Our target is an N-acetyltransferase from Bacteroidota, or possibly one domain of it, and our binder is an antibody Fv. Every structure and binding effect here is computed, and none is measured.

Target sequence: MKEAFNDIPLRNNKADNRFEMTFENYVSFIEYDQAGDTVSLLHTEVDPALEGKGVGTALVEKVLTEIEKREGKLIPLCPFVVAYIKRHPEWERLIVA

Starting design: VH: QVQLQESGPGLVAPSQSLSITCTVSGFSLTRFHVNWVRQPPGKGLEWLGMIRYRGSASYNSALKSRLSISKDNSKSQVFLKMNSLHTDDTARYYCARLGSSSSSYWGQGTTLTVSS VL: DIVLTQSPASLSASVGETVTITCRASGNIYGSLAWYQQKQGKSPQLLVYYASSLEDGVPSRFSGSGSGTQYSLKINSLQPEDFGSYYCQHINYYAATFGGGTKLEIK

Computed backbone of the complex, before any changes:
């Protein structure tokens, strides 16, 4: 994750079931479904204005870190998250399915 | 470069205990689970258990009473102990960083023969 | 607890044929399935992970597919070096599990 993103907070928008990150006034998010301690990550969206800046990678890393901190488990259904875990295989440790 | 290497006794008598050490490099034991798998001659792969990144273990239920898995994170070593050996425990023993949503890495394995 | 049922247990085929091996999971594993090839006396060699992602260096005649509880490995135009044993595998936080294996023999 680029240092530019270290201090940007992750927001859990429970009303819309989305983890959100605002960077340069654009919102990017990962949609989720939660059952007990298990979080299914369904869809990732990075605002088109932020393409190529590493926002999506930072967002996934922040979400996985938050799930682990809360002692949650992961079902990665979003292709972007699946691709991230391929490149950062330590995160398979959270997968329950 | 991910590597795993098993070191074991080769030959052990029945009723004795097995100790095998897996030395890993290219990744941290604090970030990945490590698994033990064995294969008797001419037979399939049998999962024995894992040591999780945070230090808890789980075991194949059929073998759980005889197995113990532990690790030393600072030495990059994982340990398998198996008690009360039978001739049926003759097999090649592997340690592996297993994935199924990402790549897996296997040691070359070490052969254990249990014989009088 | 996930159980993998692999079929067939053995298969005879000729060079140039196309074969398919199947793996059924006892519950939804969401594509989290690997396939291995194992030659006699060697460690298992990863072919496919995440149901259909080909490991680097694996020939394109190998392909994986499936979703939910049903998965397949297809080998197009068999070559002499493809004979050996094949295993499917799943791992989660609690355990790893292997299929029973398929021995692929030259006819």
């Amino acid at each position: 994750m680029k240092e530019a993103f270290n201090d940007i907070p992750l927001r859990n928008n429970k009303a819309d079931n989305r983890f959100e990150m605002t960077f340069e006034n654009y919102v990017s998010f990962i949609e989720y479904d939660q059952a007990g301690d298990t979080v299914s990550l369904l869809h990732t969206e990075v605002d088109p204005a932020l393409e190529g800046k590493g926002v999506g990678t930072a967002l996934v890393e922040k979400v996985l870190t938050e799930i682990e901190k809360r002692e949650g488990k992961l079902i990665p259904l979003c292709p972007f998250v699946v691709a991230y875990i391929k490149r950062h295989p330590e995160w398979e440790r959270l997968i329950v399915a | 470069q991910v590597q795993l290497q098993e070191s074991g006794p080769g030959l052990v008598a029945p009723s004795q205990s097995l100790s095998i050490t897996c030395t890993v490099s290219g990744f941290s034991l604090t970030r990945f689970h490590v698994n033990w798998v064995r294969q008797p001659p001419g037979k399939g792969l049998e999962w024995l258990g894992m040591i999780r990144y945070r230090g808890s273990a789980s075991y194949n239920s059929a073998l759980k009473s005889r197995l113990s898995i532990s690790k030393d994170n600072s030495k990059s070593q994982v340990f398998l102990k198996m008690n009360s050996l039978h001739t049926d425990d003759t097999a090649r023993y592997y340690c592996a960083r297993l994935g199924s949503s990402s790549s897996s890495y296997w040691g070359q394995g070490t052969t254990l023969t249990v014989s009088s | 607890d996930i159980v993998l049922t692999q079929s067939p247990a053995s298969l005879s085929a000729s060079v140039g044929e196309t074969v398919t091996i199947t793996c059924r999971a006892s519950g939804n594993i969401y594509g989290s399935l690997a396939w291995y090839q194992q030659k006699q006396g060697k460690s298992p060699q990863l072919l496919v992970y995440y149901a259909s992602s080909l490991e680097d260096g694996v020939p394109s005649r190998f392909s994986g597919s499936g979703s939910g509880t049903q998965y397949s490995l297809k080998i197009n135009s068999l070559q002499p070096e493809d004979f050996g044993s094949y295993y499917c595998q799943h791992i989660n936080y609690y355990a790893a599990t292997f299929g029973g294996g398929t021995k692929l023999e030259i006819k």

Heavy and light chain residues carry H: and L:, target residues have no prefix, and numbering is sequential along each chain.

The antibody sits on the target's C-terminal region. H:F32 rests on P89 and E90, H:H33 on R93, and H:Y53 on E68 and R93. Three CDR-H3 serines, H:S100 to H:S102, hydrogen-bond to E92 through their backbone. The light chain covers the tail, I95 to A97, and reaches K73, I75, L77, V82 and K86. We compare each mutant with the best design so far, the reference.

## H:S100I and L:Y30N

Here we examine H:S100I with L:Y30N. Predicted binding to the target is enhanced. H:I100 keeps the backbone hydrogen bond to E92 and adds hydrophobic packing on I95. In CDR-L1, the tyrosine lay against I75, L77 and A97, whereas asparagine only grazes A97. The isoleucine is the tempting explanation, but we cannot separate the two mutations. Both enter the reference.

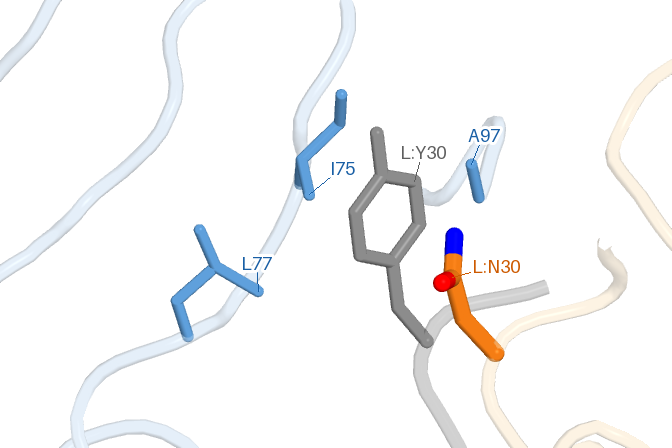
L:Y30N near I75, L77 and A97, with old side chains gray, new ones orange and target residues blue. Here and below, any dashes link polar atoms that lie close in one sampled model; the text follows the consensus of the predictions, so the two can differ.

## H:S101D and L:Y50E

The H:S101D, L:Y50E mutant is predicted to bind far worse. H:S101 touched K86 and hydrogen-bonded to E92, while L:Y50, in CDR-L2, brushed V82. The mutant cannot be placed reliably, so its contacts are unknown. New negative charges near acidic E92 and nonpolar V82 are a plausible problem. We keep the reference.

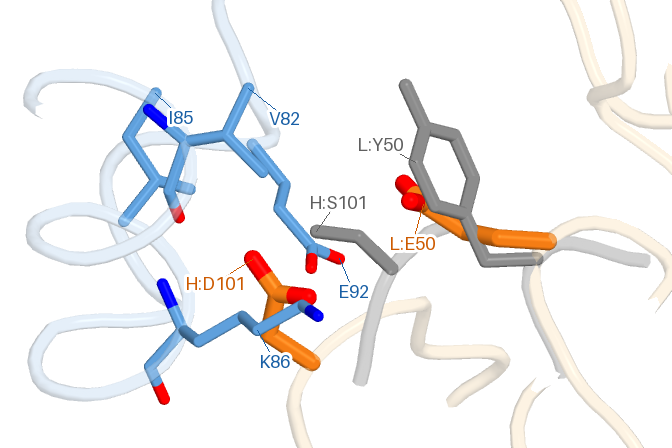
H:S101D and L:Y50E overlaid on the reference pose, near V82, K86 and E92.

## H:F32T and H:Y53D

Upon H:F32T and H:Y53D, the complex is predicted to form much less readily. Two rings disappear, one from P89 and E90, the other from E68 and R93. Again there is no trustworthy pose. Lost packing could be responsible, as could an aspartate facing E68. Neither mutation stays.

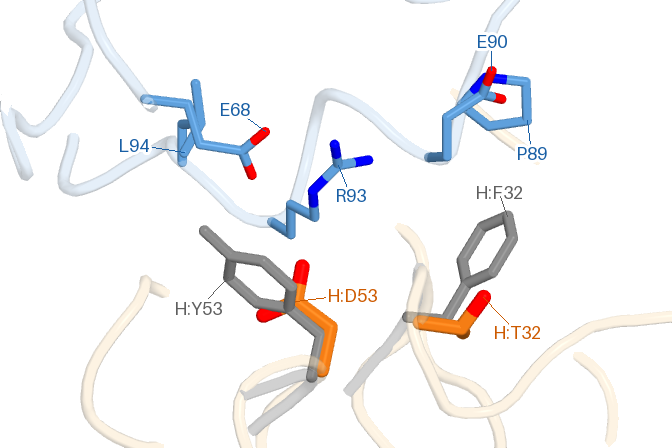
H:F32T and H:Y53D overlaid on the reference pose, near E68, P89, E90 and R93.

## L:Y93E

With L:Y93E, the modelled complex seems far more loosely bound. This CDR-L3 tyrosine lay against K73 and V96 and made a backbone-to-backbone hydrogen bond with I95. Glutamate trades all that for a salt bridge to K73, and H:H33 lets go of R93. An exposed charge pair is apparently poor compensation, and we keep the tyrosine.

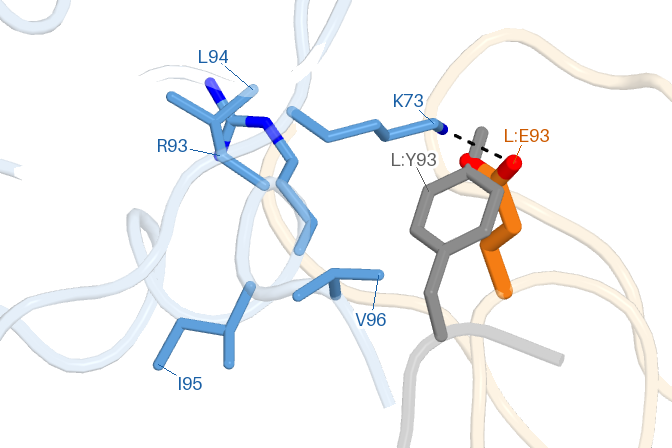
L:Y93E near K73, I95 and V96.

## H:R54W

H:R54W, in CDR-H2, strongly disfavors predicted binding. The arginine only skimmed E68 and E71, and the mutant has no dependable pose. Perhaps positive charge suits this acidic edge even without close contact, or perhaps tryptophan is too bulky. Arginine stays.

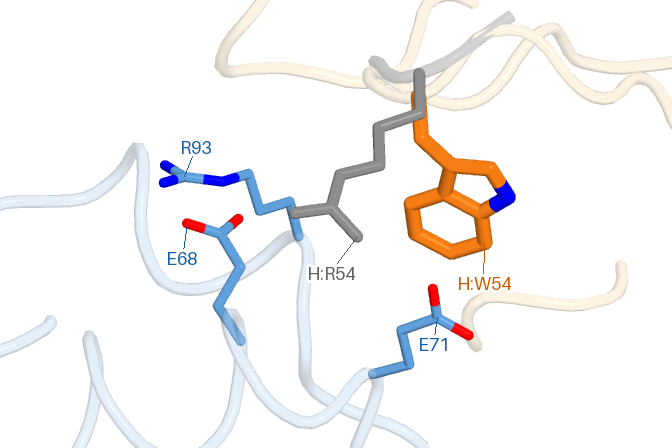
H:R54W overlaid on the reference pose, near E68 and E71.

## L:N92Y and L:Y94H

Next we examine L:N92Y with L:Y94H, both in CDR-L3. Computed binding is diminished. L:N92 lightly touched I95 and V96, and its replacement does little more at V96 and A97. Meanwhile, histidine gives up the packing of L:Y94 on V96. That loss may matter, though the pair hides each mutation's share. We drop both.

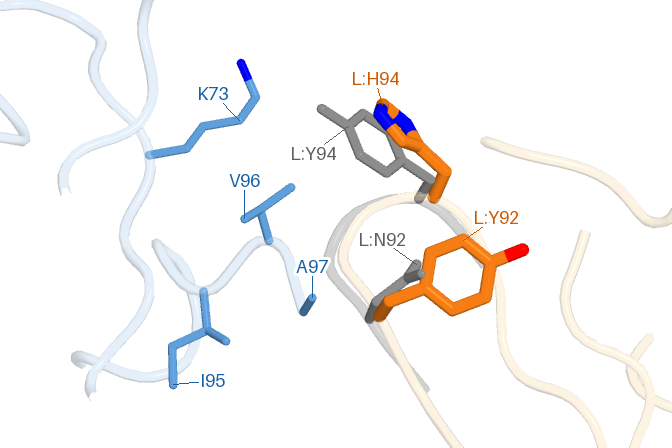
L:N92Y and L:Y94H near I95, V96 and A97.

## H:S101L

The H:S101L mutant is predicted to bind far better. Serine's contact with K86 and its side-chain hydrogen bond to E92 go, but the backbone bond remains, and leucine nestles against V82, I85 and I95. It appears to bury a hydrophobic patch that serine was too small and polar to use. This becomes the reference.

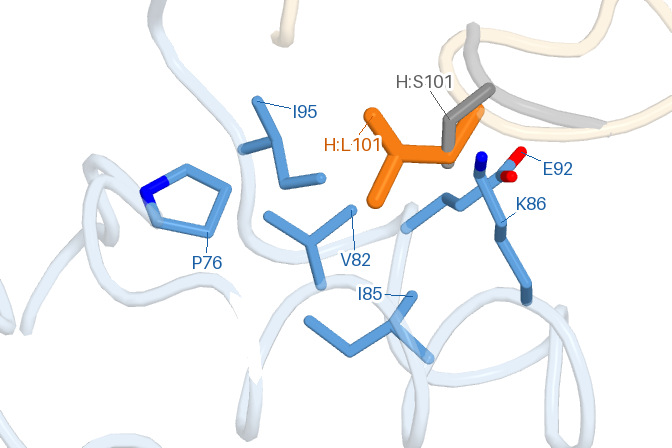
H:S101L near V82, I85, K86, E92 and I95.

## H:F32S

Upon H:F32S, we expect the complex to form less readily. The CDR-H1 phenylalanine covered P89 and E90, while serine hardly reaches E90. Aromatic rings pack well against proline, so that lost surface is a likely cause. We retain phenylalanine.

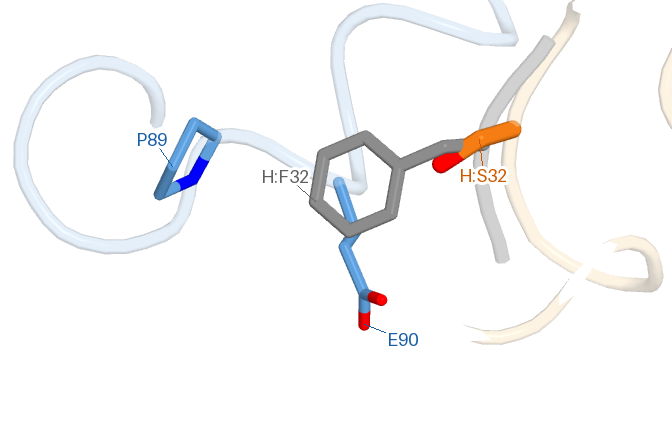
H:F32S near P89 and E90.

## H:R31H and L:N30I

With H:R31H and L:N30I, the modelled complex seems just as tightly bound. In CDR-H1, histidine leans on E90, where arginine had only brushed E90 and R93. Isoleucine touches A97, as asparagine did. Both positions look tolerant, unless their effects cancel. The reference stands.

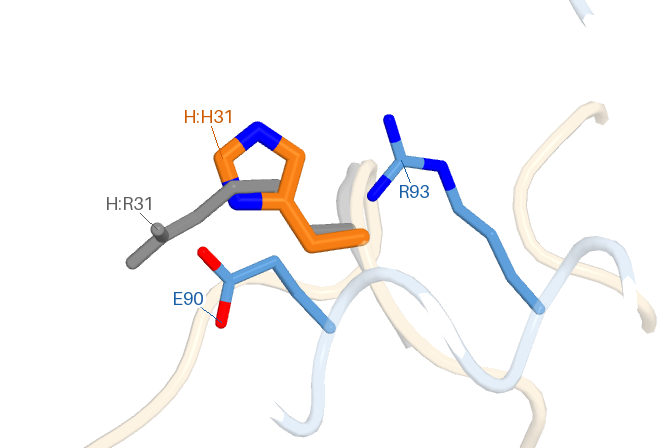
H:R31H near E90 and R93.

## H:F32R

H:F32R disfavors binding in the prediction. Arginine still lies on P89 and E90, and adds a hydrogen bond to the P89 backbone and a salt bridge to E92. Elsewhere, the bond from L:Y93 to I95 is lost. The contacts do not clearly explain the result, but together with the serine mutant it suggests a preference for the ring, which we keep.

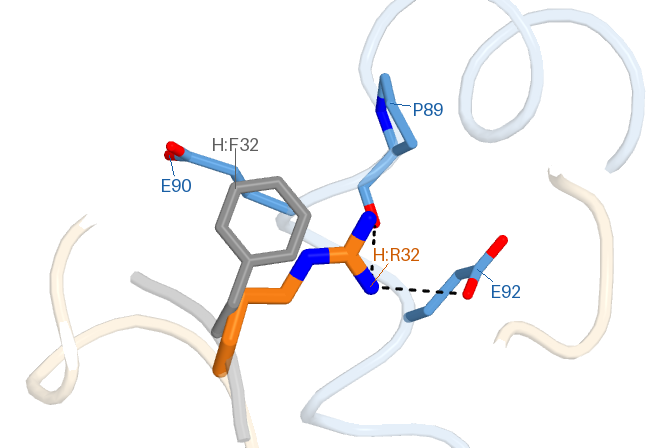
H:F32R near P89, E90 and E92.

## H:Y53F

Now consider H:Y53F, in CDR-H2. Predicted binding is essentially unaffected. Removing the hydroxyl costs the hydrogen bond and packing with E68, but the ring remains against R93. That hydrogen bond therefore looks dispensable. With nothing gained, tyrosine stays.

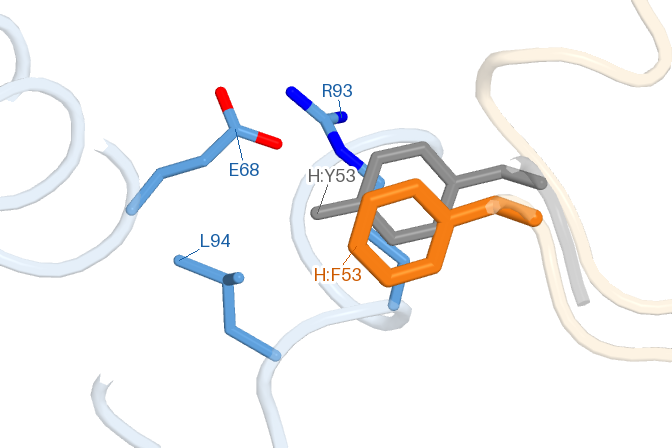
H:Y53F near E68 and R93.

## H:R31H and L:Y93N

The H:R31H, L:Y93N mutant is predicted to bind worse. Histidine replaces arginine's glancing contacts with a backbone hydrogen bond to R93. Asparagine preserves the backbone bond to I95 but loses the tyrosine's packing on K73 and V96. Since H:R31H was tolerated in another pair, suspicion falls on the missing ring, without proof. Neither is kept.

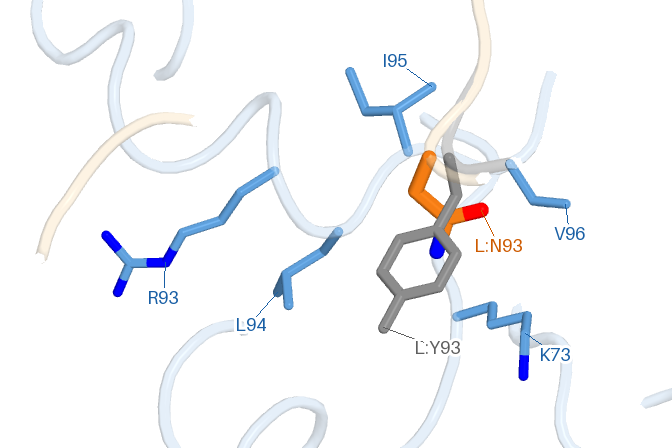
L:Y93N near K73, I95 and V96.

## H:S102F

Upon H:S102F, the complex is computed to form much less readily. Serine bonded to E92 through both backbone and side chain. Phenylalanine keeps the backbone bond and rests on P89 and E92, but H:L101 and L:Y50 both lose V82. The bulk may displace the loop, on top of removing a hydrogen bond. Serine remains.

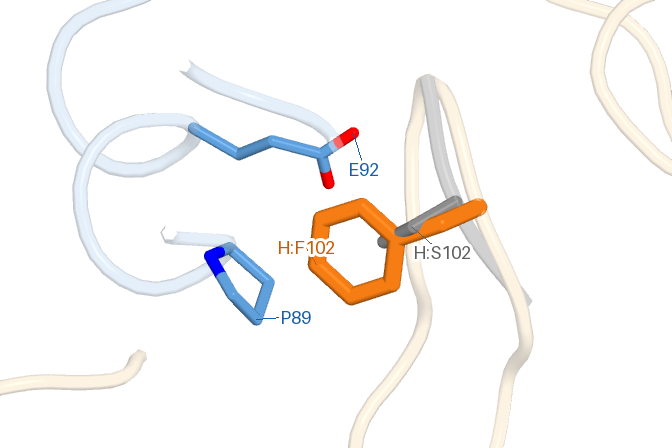
H:S102F near P89 and E92.

## H:L101W

With H:L101W, the predicted complex seems more loosely bound. Tryptophan keeps leucine's contacts and adds P76 and K86, yet L:Y50 loses V82, L:N30 loses A97, and H:Y53 loses its bond to E68. The larger side chain may overfill the patch and unsettle its neighbors. We stay with leucine.

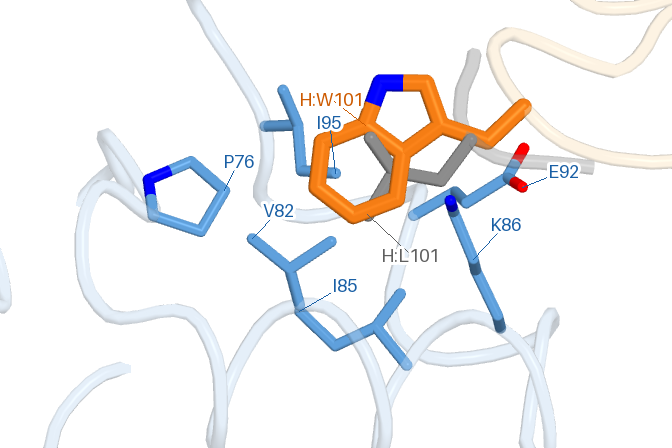
H:L101W near P76, V82, I85, K86 and I95.

## H:Y53Q

H:Y53Q disfavors modelled binding. Glutamine retains the hydrogen bond to E68 and some packing on R93, though it no longer packs against E68. Compare phenylalanine, which lacked the bond and did as well as tyrosine. The aromatic ring seems to be what counts, so the reference is unchanged.

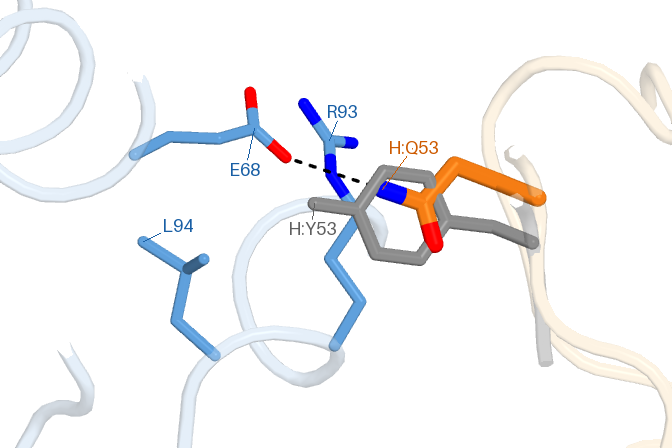
H:Y53Q near E68 and R93.

## L:I91S

Here we examine L:I91S, in CDR-L3. Predicted binding is enhanced. Neither isoleucine nor serine makes lasting contact with the target, but neighboring L:N92 gains a hydrogen bond to the V96 backbone. The effect is presumably indirect, with the smaller residue letting the loop settle against the tail. We carry it into the reference.

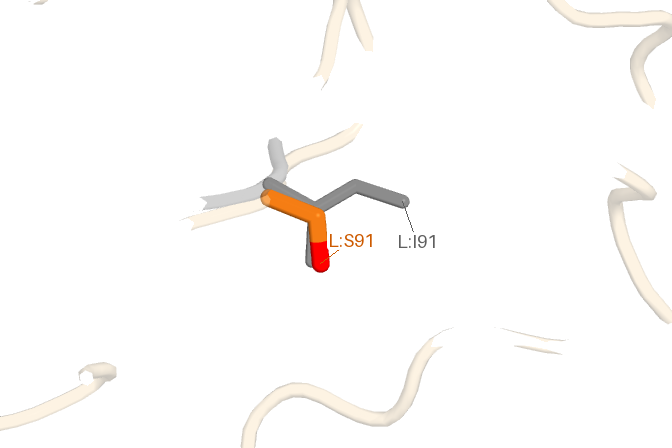
L:I91S, with no target residue close enough to be drawn.

## H:L101N

The H:L101N mutant is expected to bind worse. Asparagine is close to leucine in size and keeps the backbone bond to E92, but the packing on V82, I85 and I95 vanishes. This supports the idea that the patch needs nonpolar character as well as fit. Leucine stays.

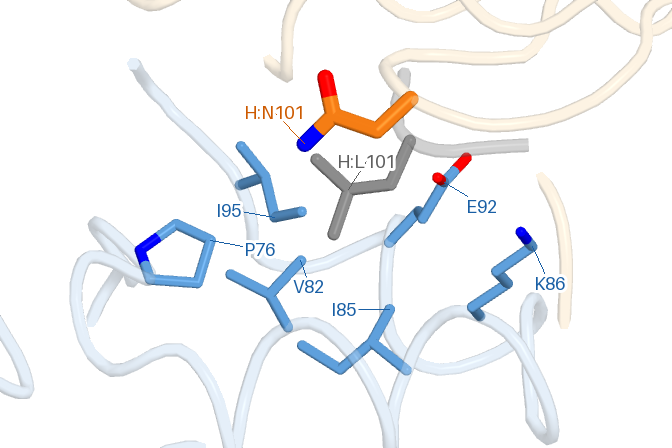
H:L101N near V82, I85, E92 and I95.

## H:R31K

Upon H:R31K, the complex is predicted to form about as readily. Lysine lies against E90 just as arginine does, and keeps the positive charge, so little changes. We leave arginine in place.

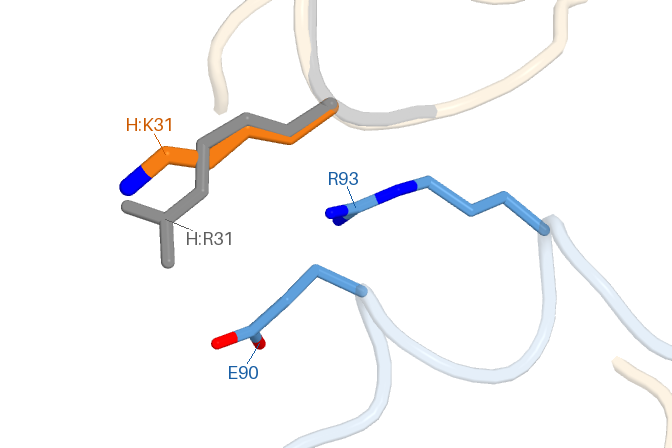
H:R31K near E90 and R93.

## What the target wants

The best design carries H:S100I, H:S101L, L:Y30N and L:I91S. It is predicted to bind far better than the start, with a confidently modelled interface.

Final design: VH: QVQLQESGPGLVAPSQSLSITCTVSGFSLTRFHVNWVRQPPGKGLEWLGMIRYRGSASYNSALKSRLSISKDNSKSQVFLKMNSLHTDDTARYYCARLGILSSSYWGQGTTLTVSS VL: DIVLTQSPASLSASVGETVTITCRASGNINGSLAWYQQKQGKSPQLLVYYASSLEDGVPSRFSGSGSGTQYSLKINSLQPEDFGSYYCQHSNYYAATFGGGTKLEIK

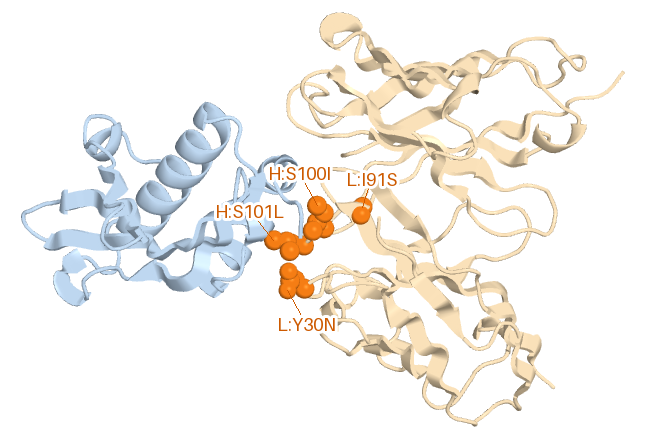
The final complex, with the target pale blue, the binder pale orange and the mutated side chains as orange spheres.

The predictions favor a CDR-H3 that holds E92 through its backbone while covering the nonpolar surface nearby. The clearest gain is a medium-sized hydrophobic residue at H:101, against V82, I85 and I95. Isoleucine at H:100 adds packing, though it arrived with L:Y30N, and H:102 does better as a small hydrogen-bonding serine than as phenylalanine.

Around that center, they favor aromatic rings at H:32 over P89, at H:53 against R93, and at L:93 against K73 and V96. They also support keeping H:R54 near the acidic edge, a small residue at L:91 and, less certainly, L:Y94 on V96. H:31 and L:30 appear more forgiving.

What they discourage is extra bulk at H:54, H:101 or H:102, acidic substitutions at the interface positions tried, and trading well-packed hydrophobic or aromatic side chains for polar ones, even when a salt bridge comes in return.